Tuning an antibody against an Oscillospiraceae phosphoesterase

The target is a phosphoesterase from Oscillospiraceae: MRIVVISDTHGNSYALESVIMRNTDADWIIHLGDGERELDNFILSHQRMAPKIIHVAGNCDFDSLSDDYFVLPLIGHKLLATHGHLYGVGCSLDKLKALAAANECDIILFGHTHERYQSFEDGFYIMNPGSASIPRDGAKPSFGHIDITPEGDVVTNIVNV

The starting antibody Fv, with heavy (H:) and light (L:) chains each numbered sequentially, is: VH: EVQLLESGGGLVQPGGSLRLSCAASGFDFSTYAMSWVRQAPGKGLEWVSSILVDPDDTYYADSVKGRFTISRDNSKNTLYLQMNSLRAEDTAVYYCARQQFFYFALYFSLDVWGQGTTVTVSS VL: QAVLTQPASLSASPGASASLTCTLRSGINVVFYSIYWYQQKPGSPPQYLLRYFTDSLKQQGSGVPSRFSGSKDASANAGILLISGLQSEDEADYYCMIWDDFDGVFGGGTKLTVL

The two are predicted to dock like this:
């Protein structure tokens, strides 16, 4: 199983389209927020992709119909996805871990900071894919992969756009 | 107000053809996927066909593949169903329905339905 | 084997709750499918009620009362429509639906009688 994770595209429709179209065989494509307009436009022209695309509302996604977070059941795992701006992710991951624990999730995805993050800590697989458009960590624009092996292992990678 | 209005139903002999139309108003038709759903007398609902925003993206139930063609004319805000080689089992009320546009569930909810048009296939 | 199986009929009393089931055939797992529910009254087109995938990925149809809710019973491989506080106007046919990729699949429908 492969899950593709993109965040904080901030109007960069070319980066968004490039990432999604390179990964059309993914089981899920998750957009972590701050890119709703370009994602809407992508879906209108690529409606075949709609069933595998999930979006959470970021702080820049005004009047969004998307929720602030979701829980996605996987074989042997549960995934929490959020933009993170409502959970203080710029300061610490404590609130996010508490939300994940309350929902029995072991995989945590967040965005907002435009900084790549990849860790296994406190029993959680945690990833921020960075910004696909305007990173703030001195790195190139990026997105993420989550692979779940047949043995149930979780493998995360952050990849340049 | 969002409205869908079907027309073109009628009585037809087996092997005949009909073309159904669905006139849409009150929303931006060109940005929605659309479906046809039918209901035989005294029976349940059966999905027939869907068309996405790209008019080449069409899908059909196995029971109608090769006989029915869904199409749309966005300049006229109209959905069509061309029904050829009609059979007695095609007798039904035919509804057009708009697919609601949300992430993950965009084309999954049929949120607005027309009143239906009746097709009777009988000798 | 039908893809979706619904009981043909169900009766319940006013003020009670009704639990309508939609069972997926063996080989497809309800956990990974959105279950859509539609209500149809005699002589009228169907109306969208709600979609349920998980508690965090669900949607209520416009104007649909909160006494209608969706859930799943994973051990029974079934989607569930719960109608609480039954009223006489809830007497109708109820259809579940899934999308198998882009192909729509309806259940056979349940006639709910409120006695």
């Amino acid at each position: 199983m492969r899950i593709v994770v993109i965040s904080d595209t901030h109007g960069n429709s070319y980066a968004l389209e490039s990432v999604i179209m390179r990964n059309t065989d993914a089981d899920w494509i998750i957009h972590l927020g701050d890119g709703e307009r370009e994602l809407d436009n992508f879906i209108l022209s690529h409606q075949r992709m709609a069933p595998k695309i999930i979006h959470v509302a970021g702080n820049c996604d005004f009047d969004s119909l998307s929720d602030d977070y979701f829980v996605l059941p996987l074989i042997g795992h549960k995934l929490l996805a959020t933009h993170g701006h409502l959970y203080g992710v710029g300061c610490s991951l404590d609130k996010l871990k508490a939300l994940a624990a309350a929902n029995e999730c072991d995989i945590i995805l967040f965005g907002h900071t435009h900084e790549r993050y990849q860790s296994f800590e406190d029993g959680f697989y945690i990833m921020n894919p960075g910004s696909a458009s305007i990173p703030r960590d001195g790195a190139k624009p990026s997105f993420g992969h989550i692979d779940i092996t047949p043995e149930g292992d979780v493998v995360t990678n952050i990849v340049n756009v | 107000e969002v409205q869908l209005l079907e027309s073109g139903g009628g009585l037809v002999q087996p092997g005949g053809s009909l073309r159904l139309s669905c006139a849409a108003s009150g929303f931006d038709f060109s940005t929605y996927a659309m479906s046809w759903v039918r209901q035989a007398p005294g029976k349940g609902l059966e999905w027939v066909s869907s068309i996405l925003v790209d008019p080449d993206d069409t899908y059909y139930a196995d029971s109608v593949k090769g006989r029915f063609t869904i199409s749309r004319d966005n300049s006229k805000n109209t959905l069509y169903l061309q029904m050829n080689s009609l059979r007695a089992e095609d007798t039904a009320v035919y509804y057009c329905a708009r697919q609601q546009f949300f992430y993950f569930a965009l084309y999954f909810s049929l949120d607005v339905w027309g009143q239906g048009t009746t097709v009777t296939v009988s000798s | 084997q039908a893809v979706l199986t619904q009981p043909a009929s169900l009766s319940a009393s006013p003020g009670a709750s009704a639990s309508l089931t939609c069972t997926l055939r063996s080989g497809i797992n309800v956990v990974f499918y959105s279950i859509y529910w539609y209500q149809q009254k005699p002589g009228s087109p169907p109306q969208y009620l709600l979609r349920y995938f998980t508690d965090s990925l669900k949607q209520q149809g416009s104007g649909v009362p909160s006494r209608f809710s969706g859930s799943k019973d994973a051990s029974a491989n079934a989607g569930i429509l719960l109608i609480s506080g039954l009223q006489s106007e809830d007497e109708a046919d109820y259809y579940c639906m899934i999308w198998d990729d882009f192909d729509g699949v309806f259940g056979g429908g349940t006639k709910l009688t409120v006695l």

All structures and binding outcomes here are computed predictions, and none has been measured.

Round 1: what does L:Phe32→Leu do in CDR-L1?

Result: The design ranks worse, so Phe stays. Its ring rests against the target's Leu74 and Ile75, while Leu finds no lasting contact. Both side chains are hydrophobic, which suggests that this patch needs the ring's reach or flat face.

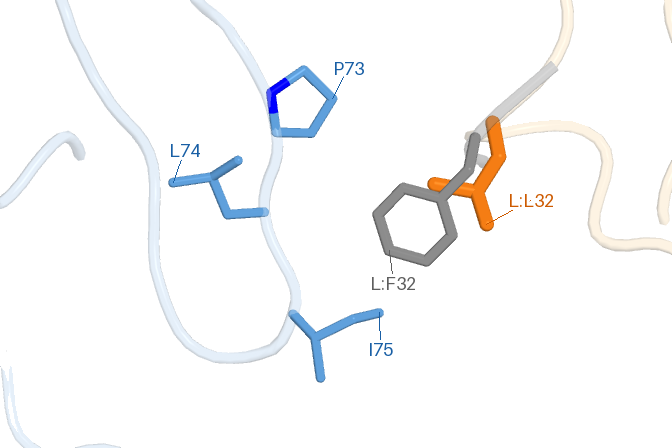
L:Phe32→Leu, with the old side chain in gray, the new one in orange, and target Pro73, Leu74 and Ile75 in blue. Throughout, dashed lines are the polar contacts of just the one model drawn; only those that persist from model to model count as bonds in the text.

Round 2: how does a larger ring, L:Phe53→Trp, fare in CDR-L2?

Result: The mutation is predicted to impair binding and is dropped. Phe lies against target Trp28 and Leu72. With Trp, the complex cannot be modelled reliably, so crowding is only a possible explanation.

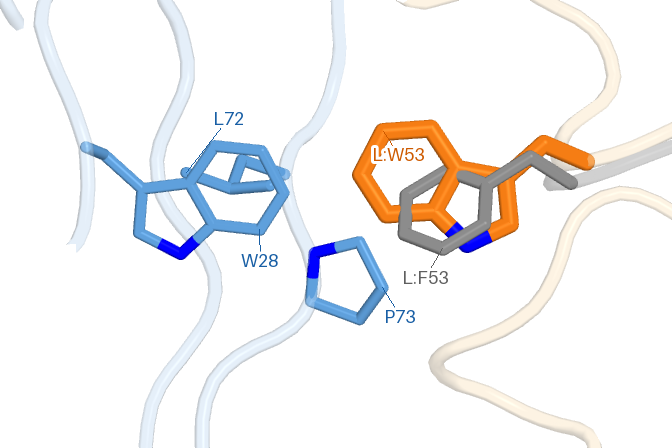
L:Phe53→Trp beside target Trp28, Leu72 and Pro73.

Round 3: what comes of H:Val53→Thr in CDR-H2?

Result: The modelled interaction gets stronger, making this the best design so far. Val touches target Gln47 and hydrogen bonds to it through its own backbone. Thr does the same and adds a hydrogen bond to the backbone of target Leu44. It probably helps by supplying a hydroxyl with little change in shape.

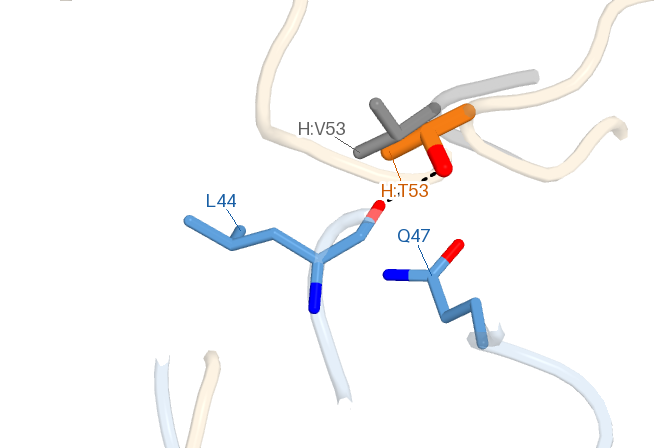
H:Val53→Thr with target Leu44 and Gln47.

Round 4: with H:Thr53 carried forward, what does L:Phe53→Leu do in CDR-L2?

Result: It ranks far worse and is set aside. In the best design so far, the ring sits on target Leu72 and Pro73. Aromatic faces often pair well with proline, which Leu may be unable to match, but its model is too uncertain to show this.

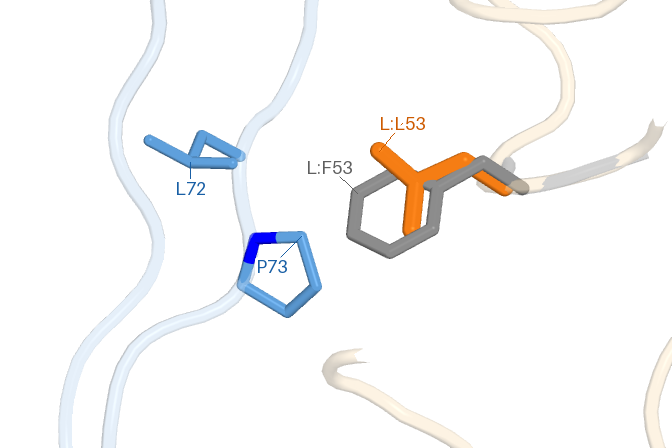
L:Phe53→Leu near target Leu72 and Pro73.

Round 5: what about L:Ser56→Val, further along CDR-L2?

Result: It is predicted to be very harmful, and Ser remains. Ser touches target Phe70 and hydrogen bonds to the backbone of Val71 in the same strand. Val is bulkier and has no hydroxyl, a plausible mismatch for exposed backbone, though there is no trustworthy pose to confirm it.

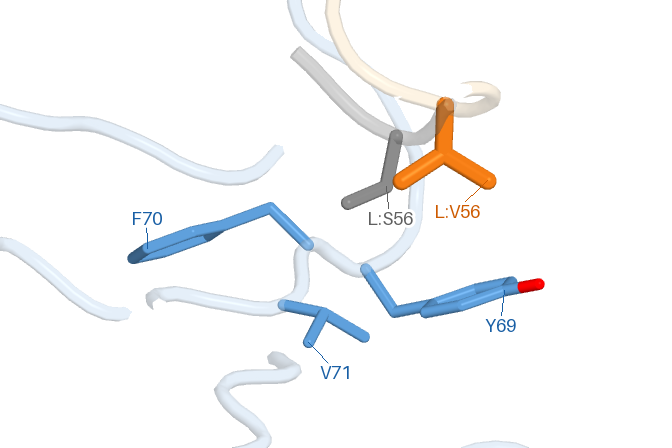
L:Ser56→Val alongside target Tyr69, Phe70 and Val71.

Round 6: what happens when H:Tyr107→Gly removes a side chain from CDR-H3?

Result: The design ranks far better and becomes the best design so far. Tyr leans on target Pro51, whereas Gly has no consistent contact. The gains appear elsewhere in the loop: the backbone of H:Phe101 hydrogen bonds to target Gln47, and H:Phe102 settles against Ile43 and Leu44 on the target's helix. Less bulk or more backbone freedom may let these neighbours seat themselves better.

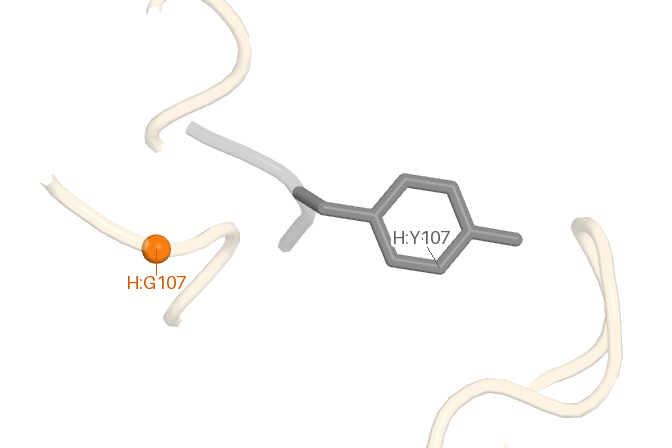
H:Tyr107→Gly, with the old binder laid onto the new pose and no target residue near enough to draw.

Round 7: with H:Gly107 also in place, how does H:Phe102→Tyr fare in CDR-H3?

Result: The modelled interaction gets weaker, so Phe is retained. Phe covers target Asp40, Ile43 and Leu44, while Tyr holds no stable contact. Its hydroxyl may be hard to accommodate on this partly hydrophobic surface. H:Thr53 picks up a bond to the target's Leu44 backbone and H:Asp57 packs against Arg48, without making up the loss.

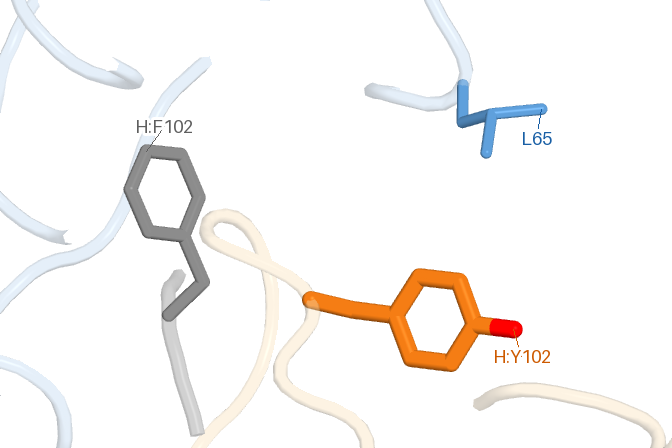
H:Phe102→Tyr and target Leu65, with the old binder laid onto the new pose.

Round 8: what does a negative charge, L:Phe102→Asp, do in CDR-L3?

Result: It is predicted to impair binding greatly and is discarded. Phe spans target Arg48 and Pro51. Asp trades that packing for a salt bridge to Arg48, and H:Phe101 loses its backbone bond to target Gln47. The charge pair apparently cannot replace the surface the ring covers.

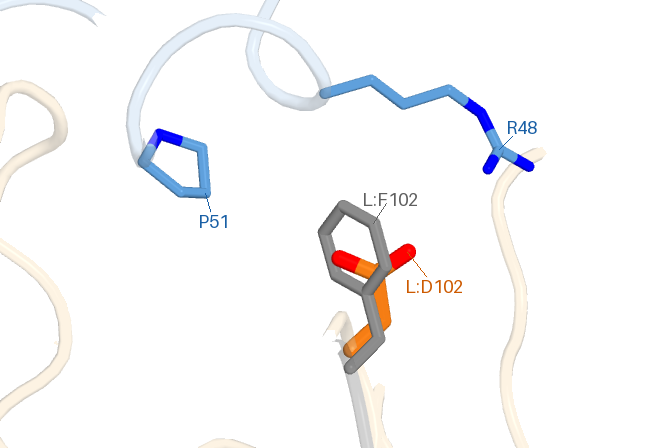
L:Phe102→Asp next to target Arg48 and Pro51.

Round 9: how does L:Phe53→Leu behave now that CDR-H3 has changed?

Result: Again it ranks far worse, and Phe stays. Where the ring meets target Leu72 and Pro73, Leu only grazes Leu72. Together with the Trp result, this suggests a site suited to the particular size and shape of Phe.

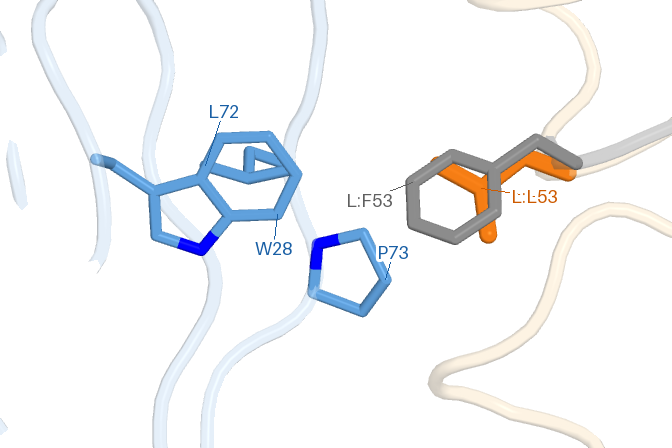
L:Phe53→Leu with target Trp28, Leu72 and Pro73.

Round 10: what follows from H:Phe101→Tyr in CDR-H3?

Result: The mutation is predicted to be harmful and is not kept. Phe contacts target Gln47, Ala50 and Pro51, with its backbone bonded to Gln47. Tyr instead touches Ile43 and Ala50 and hydrogen bonds to the backbones of Ala50 and Ile53. These new bonds seem a poor exchange for the hold on Gln47 and Pro51.

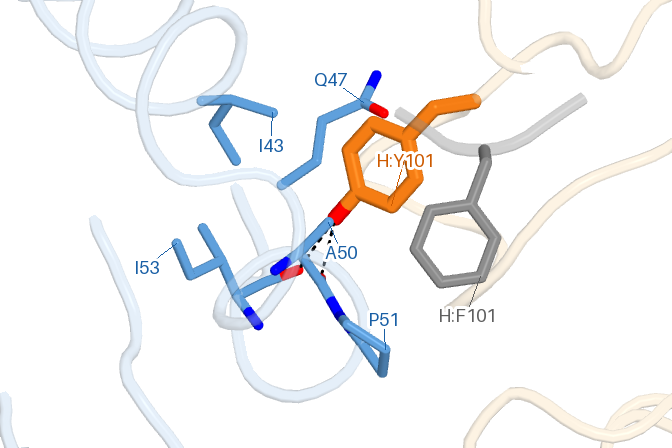
H:Phe101→Tyr among target Ile43, Gln47, Ala50, Pro51 and Ile53.

Round 11: and H:Phe101→His at the same position?

Result: The modelled interaction gets much weaker, leaving Phe in place. The smaller, more polar His gives up the contacts of Phe and merely brushes target Leu44. Nearby, H:Phe102 shifts from target Asp40 and Leu44 toward Ala50, and H:Thr53 swaps a hydrogen bond to Gln47 for one to the Leu44 backbone. Both substitutions suggest that a nonpolar ring here helps position the loop.

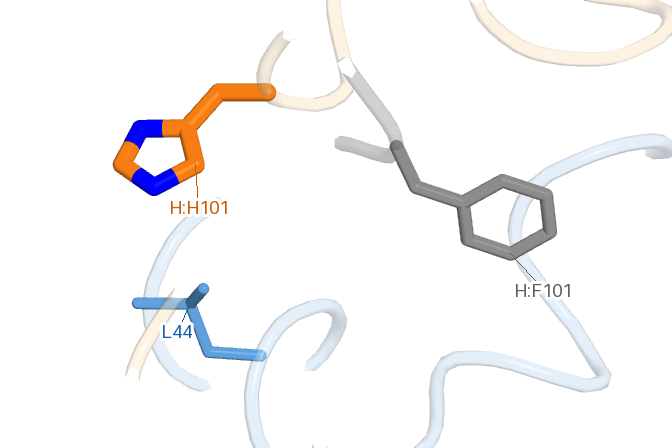
H:Phe101→His and target Leu44, with the old binder laid onto the new pose.

Round 12: what is the effect of H:Tyr103→His, also in CDR-H3?

Result: The design ranks far worse, so Tyr is kept. Tyr lies against target Leu39 and Ile43 while hydrogen bonding to Asp40. His preserves the bond but sits against the acidic Glu36 and Asp40 instead. H:Phe101 also lets go of target Gln47 and Pro51, although H:Ala105 gains a backbone bond to Ile53. The hydrogen bond to Asp40 appears insufficient without the hydrophobic packing.

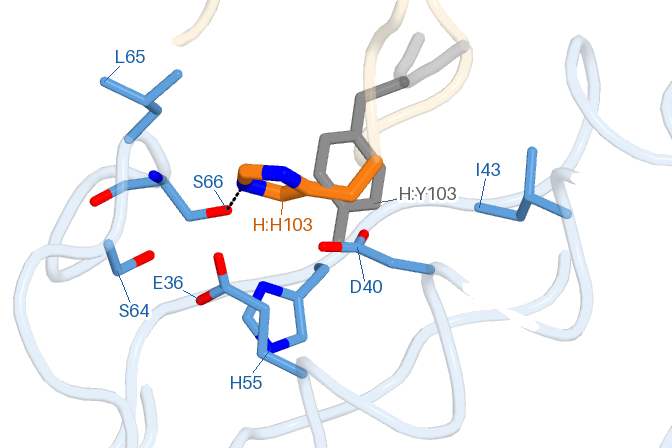
H:Tyr103→His with target residues including Glu36, Asp40, Ile43 and His55.

Round 13: how does a flexible side chain, H:Phe108→Met, fare in CDR-H3?

Result: Predicted binding weakens, and the mutation is dropped. Phe reaches target Ala50 and Pro51, but Met keeps only Pro51. A broad ring probably covers this spot better, even though Met comes with new contacts from H:Tyr103 to target His55 and from H:Phe104 to Pro51.

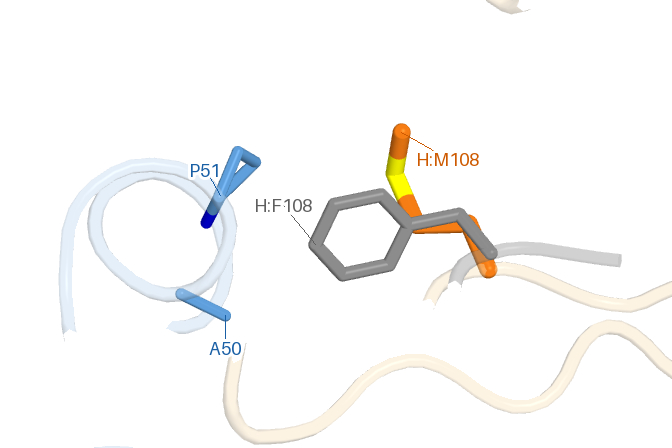
H:Phe108→Met beside target Ala50 and Pro51.

Round 14: what does H:Phe104→Tyr do in the middle of CDR-H3?

Result: It is predicted to be very harmful, so Phe remains. Phe nestles against target Trp28 and Ile54. Tyr keeps Ile54 but leaves Trp28 for Leu39, Ile43 and His55, and hydrogen bonds to Asp40. Among other shifts, H:Phe101 loses its bond to target Gln47 and its contact with Pro51. The hydroxyl may draw the loop into a less favorable arrangement.

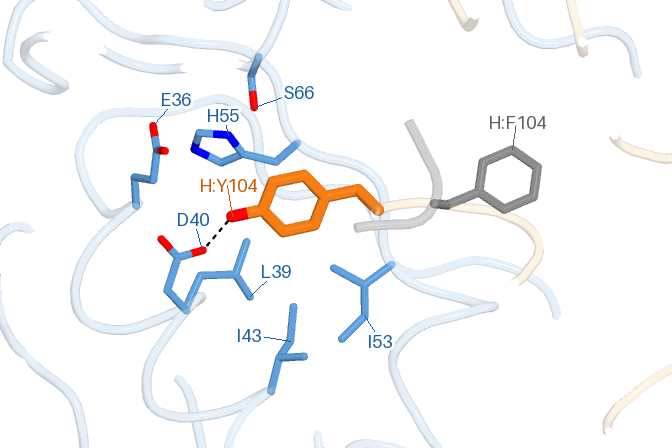
H:Phe104→Tyr with target residues including Leu39, Asp40, Ile43 and His55.

Round 15: what happens with H:Phe102→Trp in CDR-H3?

Result: It is predicted to be harmless, ranking about the same, and the best design so far keeps Phe. Trp covers the same target residues, Asp40, Ile43 and Leu44, and adds a hydrogen bond to Asp40 with no clear benefit. Given that Tyr loses this patch, staying on it seems to matter more than ring size.

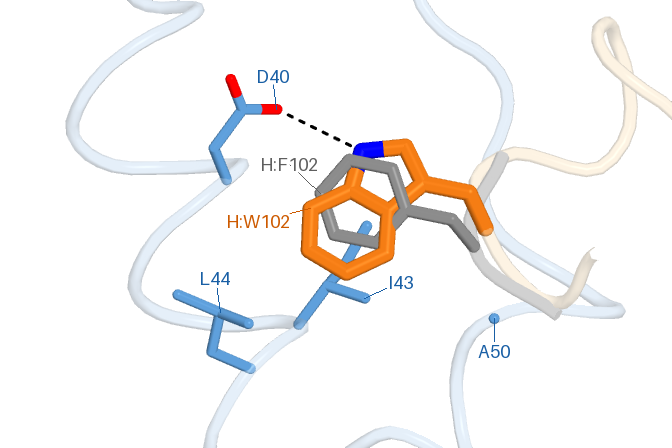
H:Phe102→Trp near target Asp40, Ile43, Leu44 and Ala50.

The best design overall carries H:Val53→Thr and H:Tyr107→Gly. It ranks far better than the start, and its interface is predicted with confidence.

Its sequence is: VH: EVQLLESGGGLVQPGGSLRLSCAASGFDFSTYAMSWVRQAPGKGLEWVSSILTDPDDTYYADSVKGRFTISRDNSKNTLYLQMNSLRAEDTAVYYCARQQFFYFALGFSLDVWGQGTTVTVSS VL: QAVLTQPASLSASPGASASLTCTLRSGINVVFYSIYWYQQKPGSPPQYLLRYFTDSLKQQGSGVPSRFSGSKDASANAGILLISGLQSEDEADYYCMIWDDFDGVFGGGTKLTVL

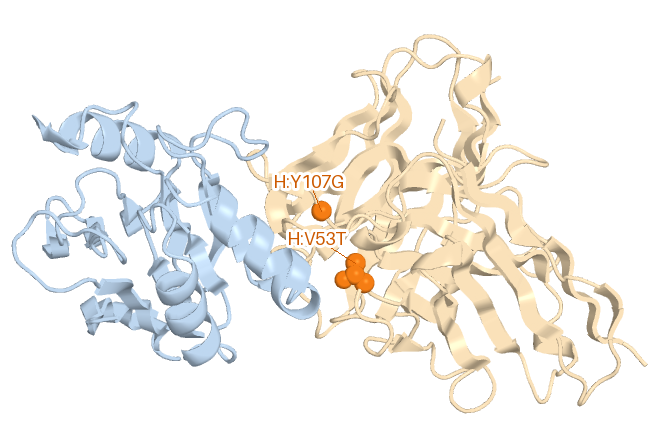
The final complex, with the target in pale blue, the binder in pale orange and the side chains that differ from the start as orange spheres.

So what does this target want from a binder? The predictions favor aromatic rings across its helical face and neighbouring strands, many supplied by CDR-H3. H:Phe101 and H:Phe108 cover target Ala50 and Pro51, and H:Phe104 meets Trp28 and Ile54. Either Phe or Trp at H:102 suits the target's Ile43 and Leu44, while H:Tyr103 combines hydrophobic packing with a hydrogen bond to Asp40. On the light chain, L:Phe32 and L:Phe53 line the target strand from Leu72 to Ile75, and L:Phe102 rests on Arg48 and Pro51.

Small residues are favored in specific places: H:Thr53 hydrogen bonds to target Gln47 in the final model, L:Ser56 bonds to the Val71 backbone, and H:Gly107 appears to give its loop room to settle.

The predictions argue against replacing the contacting Phe rings with Leu, Met, His or Asp where tried, shrinking H:Tyr103 to His, enlarging L:Phe53 or L:Ser56, and adding a hydroxyl at H:101, H:102 or H:104. They favor a new polar contact only where the existing packing survives, and even then a gain is not assured.